Designing a nanobody against UPF0250 protein NOR51B_2089

The target is NOR51B_2089, a UPF0250 family protein from Gammaproteobacteria.

Target sequence: MSPQDPPKIEFPCPYPIKVVGRAGEALEVAIIEIFTRHADDFDQSLMQVRASRAGTFVSITIVIEATGSDQLSALHEDLMATGLVSMVI

The binder is a nanobody of 123 residues.

Starting sequence: QVQLQESGGGLVQAGGSLRVSCAASGRTSPLDVMAWFRQAPGKEREFLAAMSSGGRTNYGDSVRGRFTISRDYAKNSVDLQLDGLRPEDTAVYYCAAADFDEVLTGADDMDYWGQGTQVTVSS

Folding the sequences together gives this model.
Amino acid sequence: MSPQDPPKIEFPCPYPIKVVGRAGEALEVAIIEIFTRHADDFDQSLMQVRASRAGTFVSITIVIEATGSDQLSALHEDLMATGLVSMVI
Amino acid sequence: QVQLQESGGGLVQAGGSLRVSCAASGRTSPLDVMAWFRQAPGKEREFLAAMSSGGRTNYGDSVRGRFTISRDYAKNSVDLQLDGLRPEDTAVYYCAAADFDEVLTGADDMDYWGQGTQVTVSS
Repeated sequence: MSPQDPPKIEFPCPYPIKVVGRAGEALEVAIIEIFTRHADDFDQSLMQVRASRAGTFVSITIVIEATGSDQLSALHEDLMATGLVSMVI
Repeated sequence: QVQLQESGGGLVQAGGSLRVSCAASGRTSPLDVMAWFRQAPGKEREFLAAMSSGGRTNYGDSVRGRFTISRDYAKNSVDLQLDGLRPEDTAVYYCAAADFDEVLTGADDMDYWGQGTQVTVSS
């Protein structure tokens, strides 16, 4: 946490989360498992998937109704802990 | 269509510095990633550096600490400052770019390529 807290976001709110990693079934399975655990409104059919030119990487965008900063932090931690994710935005 | 044009190559003595530049034309919005690669005769194309539109960077291991990438988003251009040059840095230097919203380092994932500019480092 920075020395000065940012302005408070009012929850619940729609919150887009973008996950980038190497393309593959393992990444998609991990994302589905993690988001199912943390977001009651997660709908995997609404995941927007975009691939890099050679298909080496994918960017997967999920919009959730975020309920708090602790939820977002836990999502980020679990995504990074997979070892499959290069970046979460 | 997006076109990339490199400039700034040339001959420089070992230990010297050189700045290569790349301008993108054919669009006004910033490219998601702009990158530099090089290729010496008989060798595979080597990743040097990349910078995303958000300012995130990645550097190849062989050049970390010696080369510095920078972008001018308004001009849609990318520069690579080459310091501490060695004869082993002799190569054709290529600008590359992609419209994928993250920092890419693989040549096969780049959408656009320049023609290349020769950098020659003499001992």

The target site includes strand residues K18, V20, R50, A51, F57, V58, S59, S86, M87 and I89, and a loop from S52 to T56. It offers greasy side chains, positive charges and hydrogen-bonding groups.

All structures and binding outcomes here are computer predictions, not measurements. Numbering is sequential along each chain, rather than by an antibody scheme. Changes are always in the binder, and each design is built on and compared with the running best. At first that is the starting nanobody, which the model cannot place reliably on the target.

Design 1. E102V/D109Y replaces two acids in CDR3, the third binding loop, neither with known contacts. Does it strengthen or weaken the modelled complex? Prediction: it weakens it. Trading these charges for a small hydrophobic group and an aromatic ring leaves the binder without a reliable position.

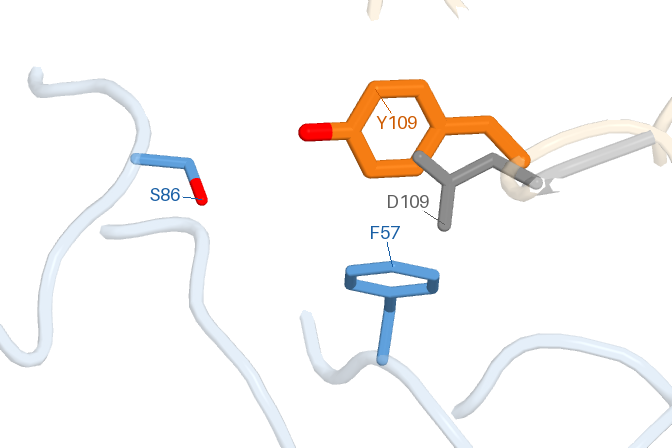
D109Y near target F57 and S86, with the old binder laid onto the new pose; in close-ups the old side chain is gray, the new one orange and the target's residues blue. Dashes in these pictures mark polar contacts in a single prediction; some don't hold up in repeat predictions, and the text doesn't count them.

Design 2. F100V/E102D/D108G/D109E alters four CDR3 residues with no established partners. Would it leave predicted binding unaffected? Prediction: no, binding would drop. A ring is removed and the acids are rearranged, but the pose stays uncertain and no single change can be blamed.

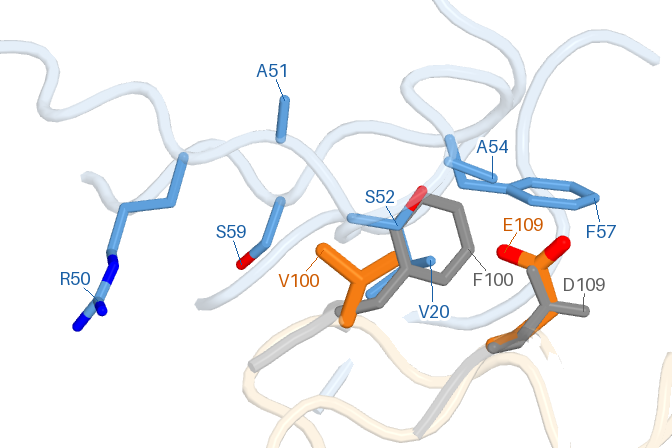
F100V and D109E near target V20, R50, S52 and F57, with the old binder laid onto the new pose.

Design 3. D111E lengthens a CDR3 acid, whose contacts are unknown, by one carbon. Is it a predicted upgrade over the running best? Prediction: no, it is a downgrade. Extra reach here does not by itself settle the binder on the target.

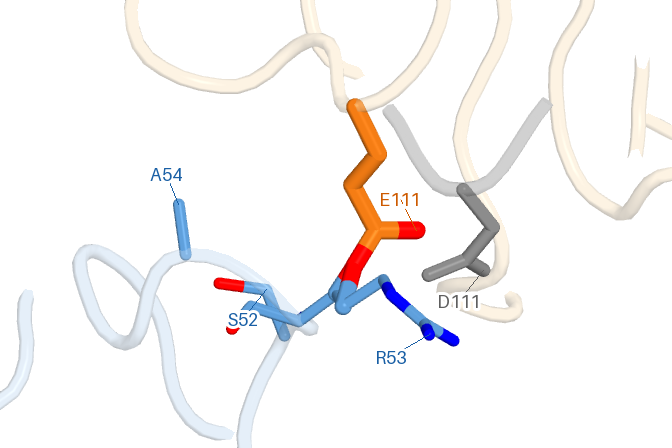
D111E beside target S52, R53 and A54.

Design 4. R56H/D109G replaces an arginine in CDR2 and strips a side chain from CDR3, neither with known partners. Briefly, what does it do to modelled binding? Prediction: it impairs it. Glycine may loosen the loop, but there is no dependable pose against which to check that idea.

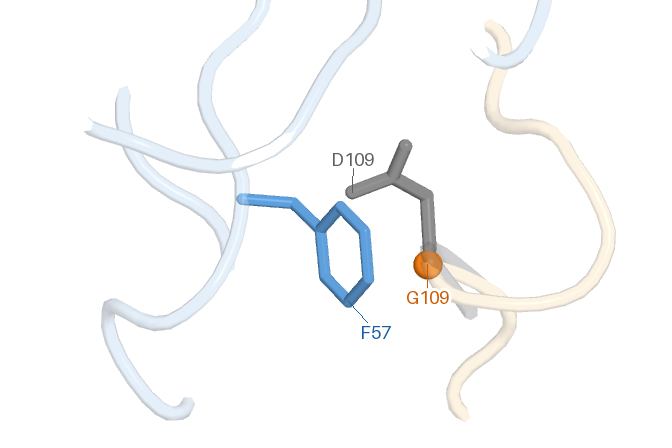
D109G near target F57, with the old binder laid onto the new pose.

Design 5. F100W enlarges a CDR3 aromatic residue with no assigned contacts. In your opinion, does it push predicted affinity up or down? Prediction: down. The placement remains unclear, and a bigger ring alone evidently does not anchor the loop.

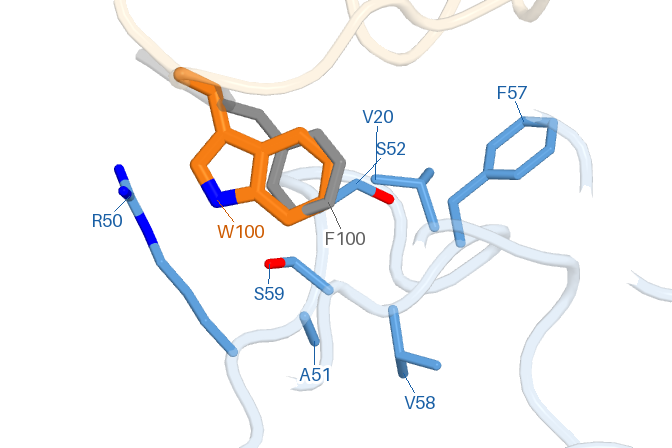
F100W among target V20, R50, S52, F57 and S59.

Design 6. E102V alone swaps a CDR3 acid, its partners unknown, for a short, branched hydrophobic residue. Does it strengthen or weaken the modelled complex? Prediction: it weakens it. No convincing pose emerges, so simply making this position greasy is not enough in the starting loop.

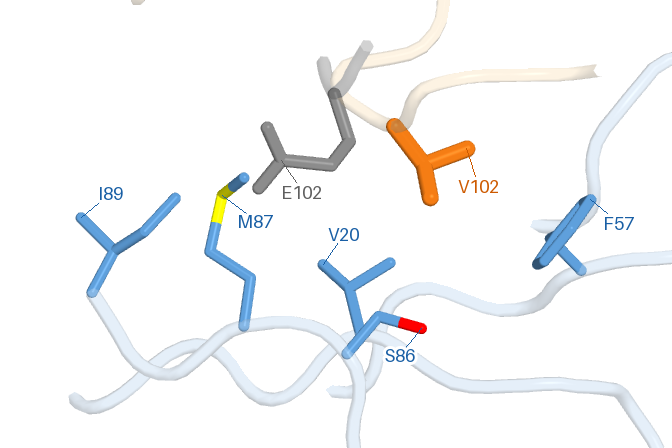
E102V near target V20, F57, S86, M87 and I89.

Design 7. D101L/E102N neutralizes neighbouring CDR3 acids that have no defined contacts. Is it true that predicted binding would be unaffected? Prediction: no, it would fall. Losing negative charge could be unhelpful near a site with lysine and arginines, though the unresolved pose makes this a guess.

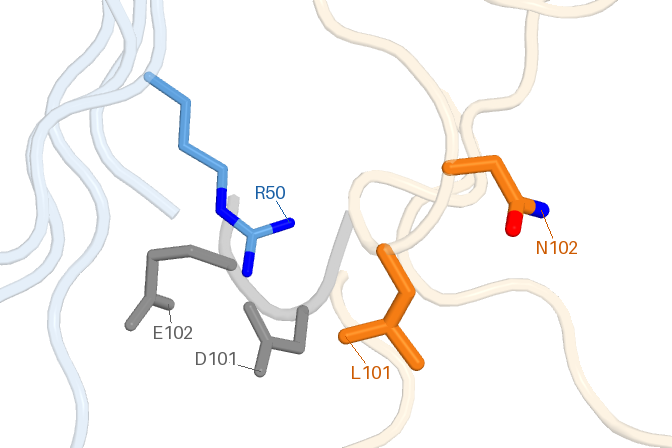
D101L and E102N near target R50, with the old binder laid onto the new pose.

Design 8. F100I exchanges the flat CDR3 ring, with no known partners, for a branched chain. Is it an upgrade for modelled binding? Prediction: no, a downgrade. The binder is still not placed with confidence. Both a larger and a smaller hydrophobic residue have now fared worse than phenylalanine, hinting that shape matters.

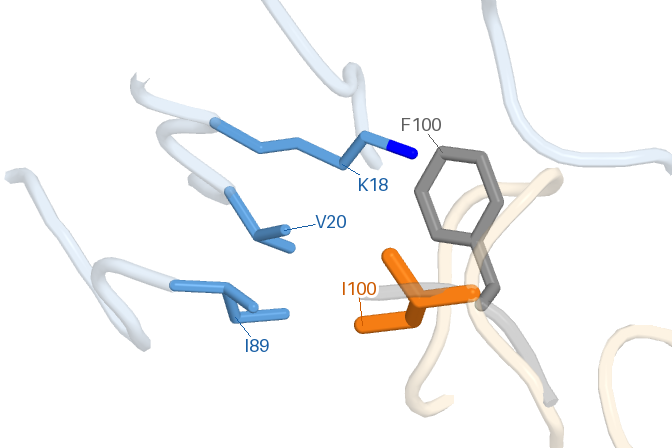
F100I near target K18, V20 and I89, with the old binder laid onto the new pose.

Design 9. F100H/D108Q/D109T/M110F makes the CDR3 ring more polar, removes two charges and adds a ring further along; the old residues have no established contacts. In brief, what happens to predicted binding? Prediction: it is impaired. No reliable interface appears to explain the result.

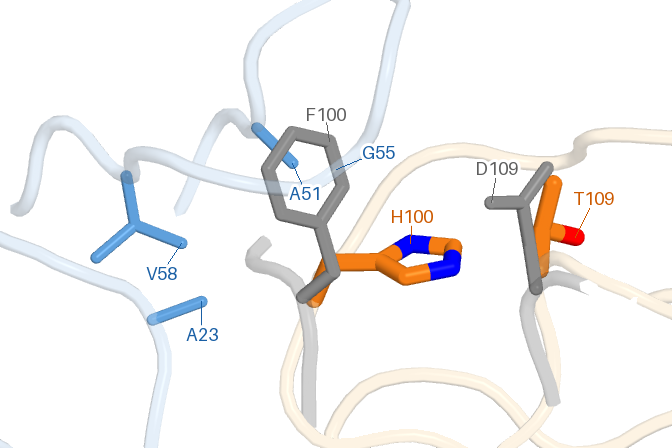
F100H and D109T near target A23, A51, G55 and V58, with the old binder laid onto the new pose.

Design 10. D101E/D109E lengthens two CDR3 acids with no known partners, keeping their charge. Would you expect affinity to go up or down? Prediction: up, and this becomes the running best. The binder now has a defined pose. Its E109 hydrogen-bonds to target S52 and T56 and to the backbone of R53, A54 and T56, while resting against A54. Binder E101 only grazes target M87. The longer acid at 109 plausibly reaches into the target loop, but the changes arrive together, and D109E in different company did not rescue design 2.

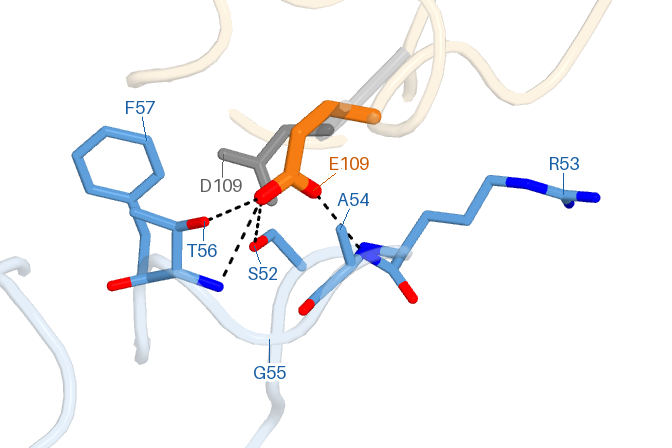
D109E beside the target stretch from S52 to F57.

Design 11. A98Q/E102L/G106S/D111E falls entirely in CDR3. Binder A98 and G106 have no lasting contacts, and D111 just brushes target R53. Binder E102 lies against target V20 and F57 and hydrogen-bonds to S86. Does the set strengthen or weaken the modelled complex? Prediction: it strengthens it greatly, and all four changes carry forward.

Binder L102 nestles against target V20, F57, S86 and M87, and binder E111 now leans on target R53, while Q98 and S106 make no lasting contact. Binder E101 gains packing with target K18 and V20 and a salt bridge to R50, although binder E109 loses its hydrogen bonds to target T56. Leucine probably suits this largely greasy patch better than an acid does. Still, no change earns the credit alone: E102V and D111E each fared worse in the starting loop, so side-chain shape and the surrounding sequence may both matter.

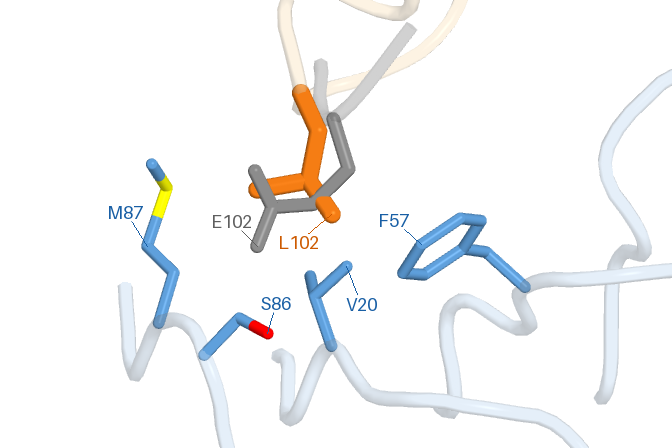
E102L among target V20, F57, S86 and M87.

Design 12. N58K adds a positive charge in CDR2, where the asparagine makes no lasting contact with the target. Would it leave predicted binding unaffected? Prediction: no, binding would rise, and K58 joins the running best. The lysine makes no lasting contact either, so the contacts do not explain the gain.

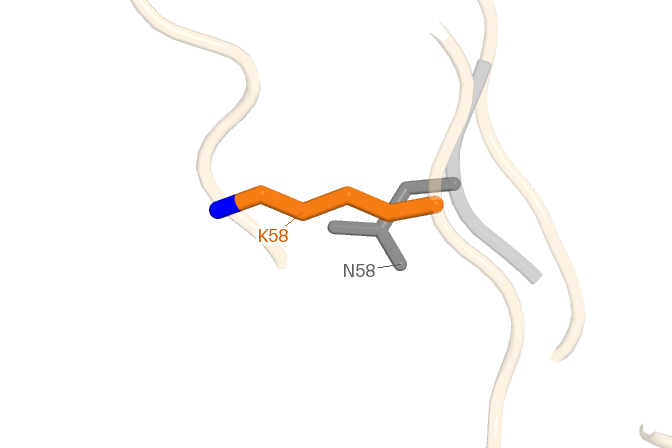
N58K, with no target residue close enough to be drawn.

Design 13. D99Q/F100M/E101Q/L102R rewrites a continuous stretch of CDR3. Binder D99 makes a backbone hydrogen bond to target R50, and binder F100 sits against target V20, S52, F57, V58 and S59. Binder E101 forms salt bridges with target K18 and R50, hydrogen-bonds to S59 and lies along K18, V20 and I89. Binder L102 covers the patch around target F57 and M87. Is this a predicted upgrade? Prediction: no, it is a large downgrade, and the defined pose is lost. Glutamine cannot form salt bridges, methionine lacks a ring and arginine brings charge to a greasy patch; any of these could contribute.

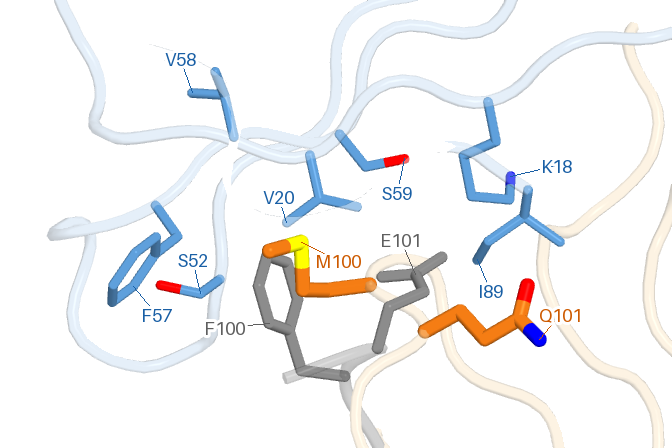
F100M and E101Q near target K18, V20, F57, S59 and I89.

Design 14. F100L replaces only the CDR3 ring lying between target V20, S52 and the F57 to S59 strand. Briefly, how does modelled binding respond? Prediction: it is severely impaired, and the binder no longer has a reliable position. Leucine is hydrophobic but probably cannot cover the surface as the flat ring does. With the earlier tryptophan and isoleucine results, this suggests a need for phenylalanine's particular size and shape.

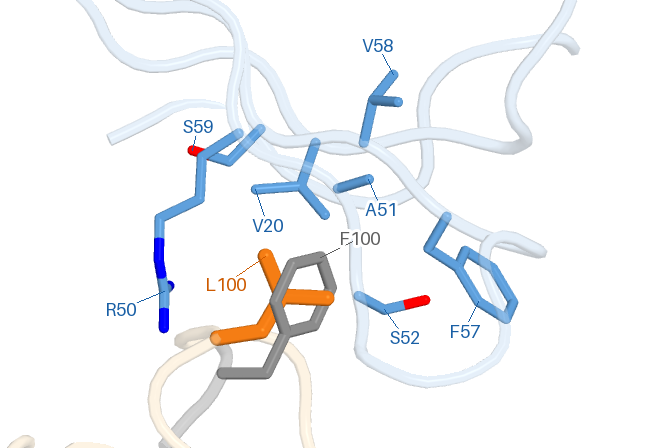
F100L among target V20, S52, F57, V58 and S59.

Design 15. L102Y/E109A alters two CDR3 contacts: the leucine on target V20, F57, S86 and M87, and the glutamate bonded to target S52 and the backbone of R53 and A54. Does it push predicted affinity up or down? Prediction: far down, with no trustworthy pose remaining. Alanine cannot make those side-chain hydrogen bonds, and tyrosine may be too bulky for the patch, but the two effects cannot be separated.

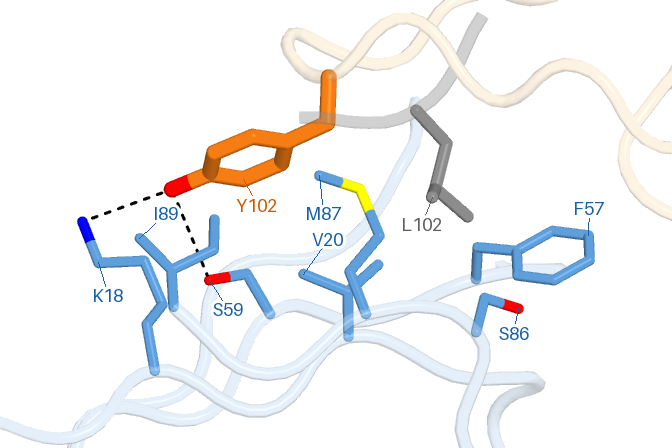
L102Y near target K18, V20, F57, S86 and M87.

Design 16. E101D/L102E/V103L/M110Y again concerns CDR3. Binder E101 pairs with target K18 and R50, and binder L102 rests on the greasy patch. Binder V103 has no lasting contact, and M110 makes a backbone hydrogen bond to target R53. Does the set strengthen or weaken the modelled complex? Prediction: it weakens it greatly, and the placement becomes uncertain. Positions 101 and 102 are back to their starting residues, possibly costing both reach and hydrophobic packing, though the other changes may share the blame.

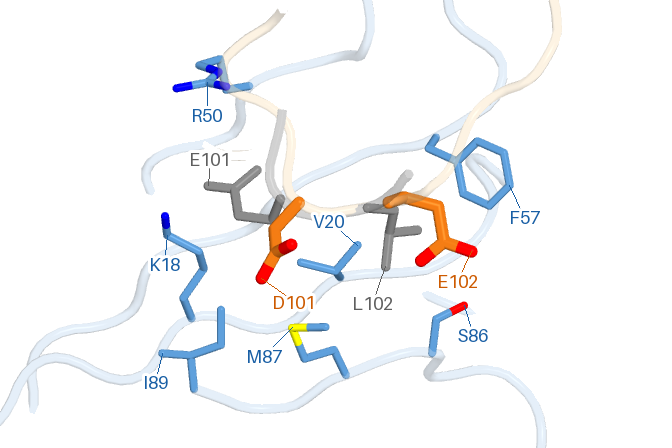
E101D and L102E near target K18, V20, R50, F57 and M87.

Design 17. E101D/E109D shortens both the CDR3 acid paired with target K18 and R50 and the one bonded to the target loop at S52 to A54. Is it true that predicted binding would be unaffected? Prediction: no, it would drop sharply, and the pose is no longer dependable. The charge is unchanged, so the likely cause is where one or both carboxylates can reach.

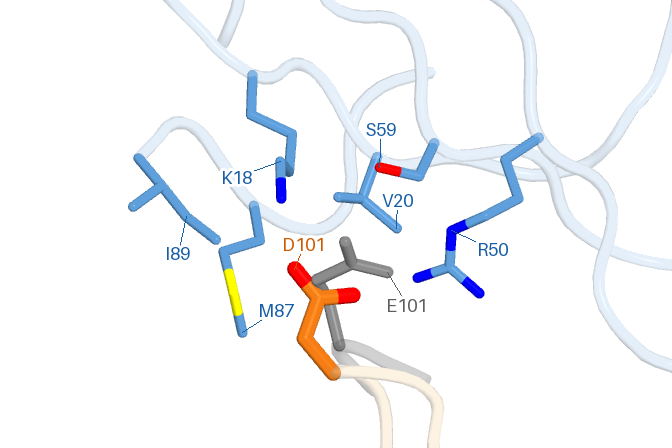
E101D near target K18, V20, R50 and S59, with the variant laid onto the earlier design's pose.

Design 18. E109D shortens only the CDR3 acid that hydrogen-bonds to target S52 and the backbone of R53 and A54. Is it a predicted upgrade over the running best? Prediction: no, it is a large downgrade, with no well-defined pose. Aspartate probably falls short of the loop's hydrogen-bond donors. This change is damaging enough alone that design 17 cannot establish the cost of E101D.

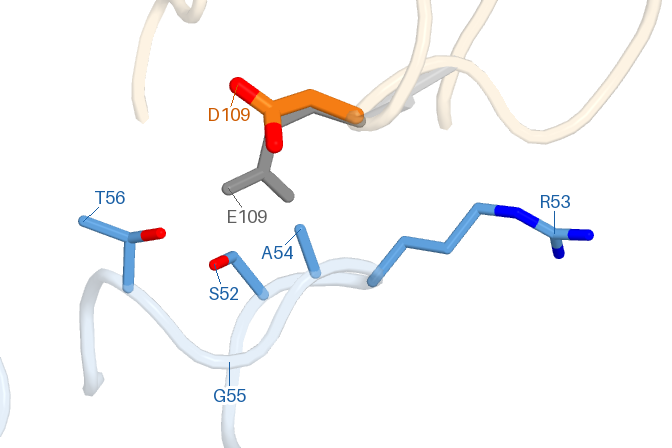
E109D beside target S52 to T56, with the variant laid onto the earlier design's pose.

The overall best is design 12, carrying N58K/A98Q/D101E/E102L/G106S/D109E/D111E. It is predicted to bind far better than the start, with moderate confidence in the modelled interface.

Final sequence: QVQLQESGGGLVQAGGSLRVSCAASGRTSPLDVMAWFRQAPGKEREFLAAMSSGGRTKYGDSVRGRFTISRDYAKNSVDLQLDGLRPEDTAVYYCAAQDFELVLTSADEMEYWGQGTQVTVSS

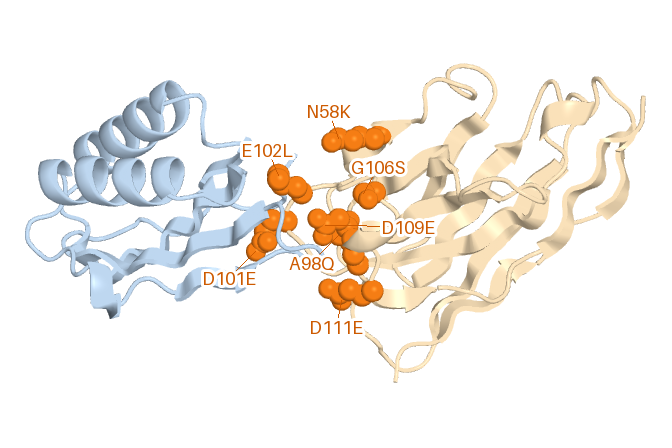
The whole final complex, with the target pale blue, the binder pale orange and side chains that differ from the start as orange spheres.

For this target, the predictions favor an interface carried by CDR3, with hydrophobic packing alongside well-placed acids. The clearest preferences, each tested by a single change, are phenylalanine at binder position 100, against target V20 and F57 to S59, and glutamate at 109, hydrogen-bonded to the target loop at S52 to A54. Glutamate at 101, pairing with target K18 and R50, and leucine at 102, on the patch around target F57 and M87, are supported by their contacts and by grouped changes.

Around this core, binder L104 rests on target F57 and binder E111 on target R53, while binder D99 and M110 make backbone hydrogen bonds to target R50 and R53 respectively. Binder K58 is favored for reasons the contacts do not reveal. The predictions argue against resizing the ring at 100 or shortening the acid at 109 and, less certainly, against losing the glutamate at 101 or putting charge or bulk at 102.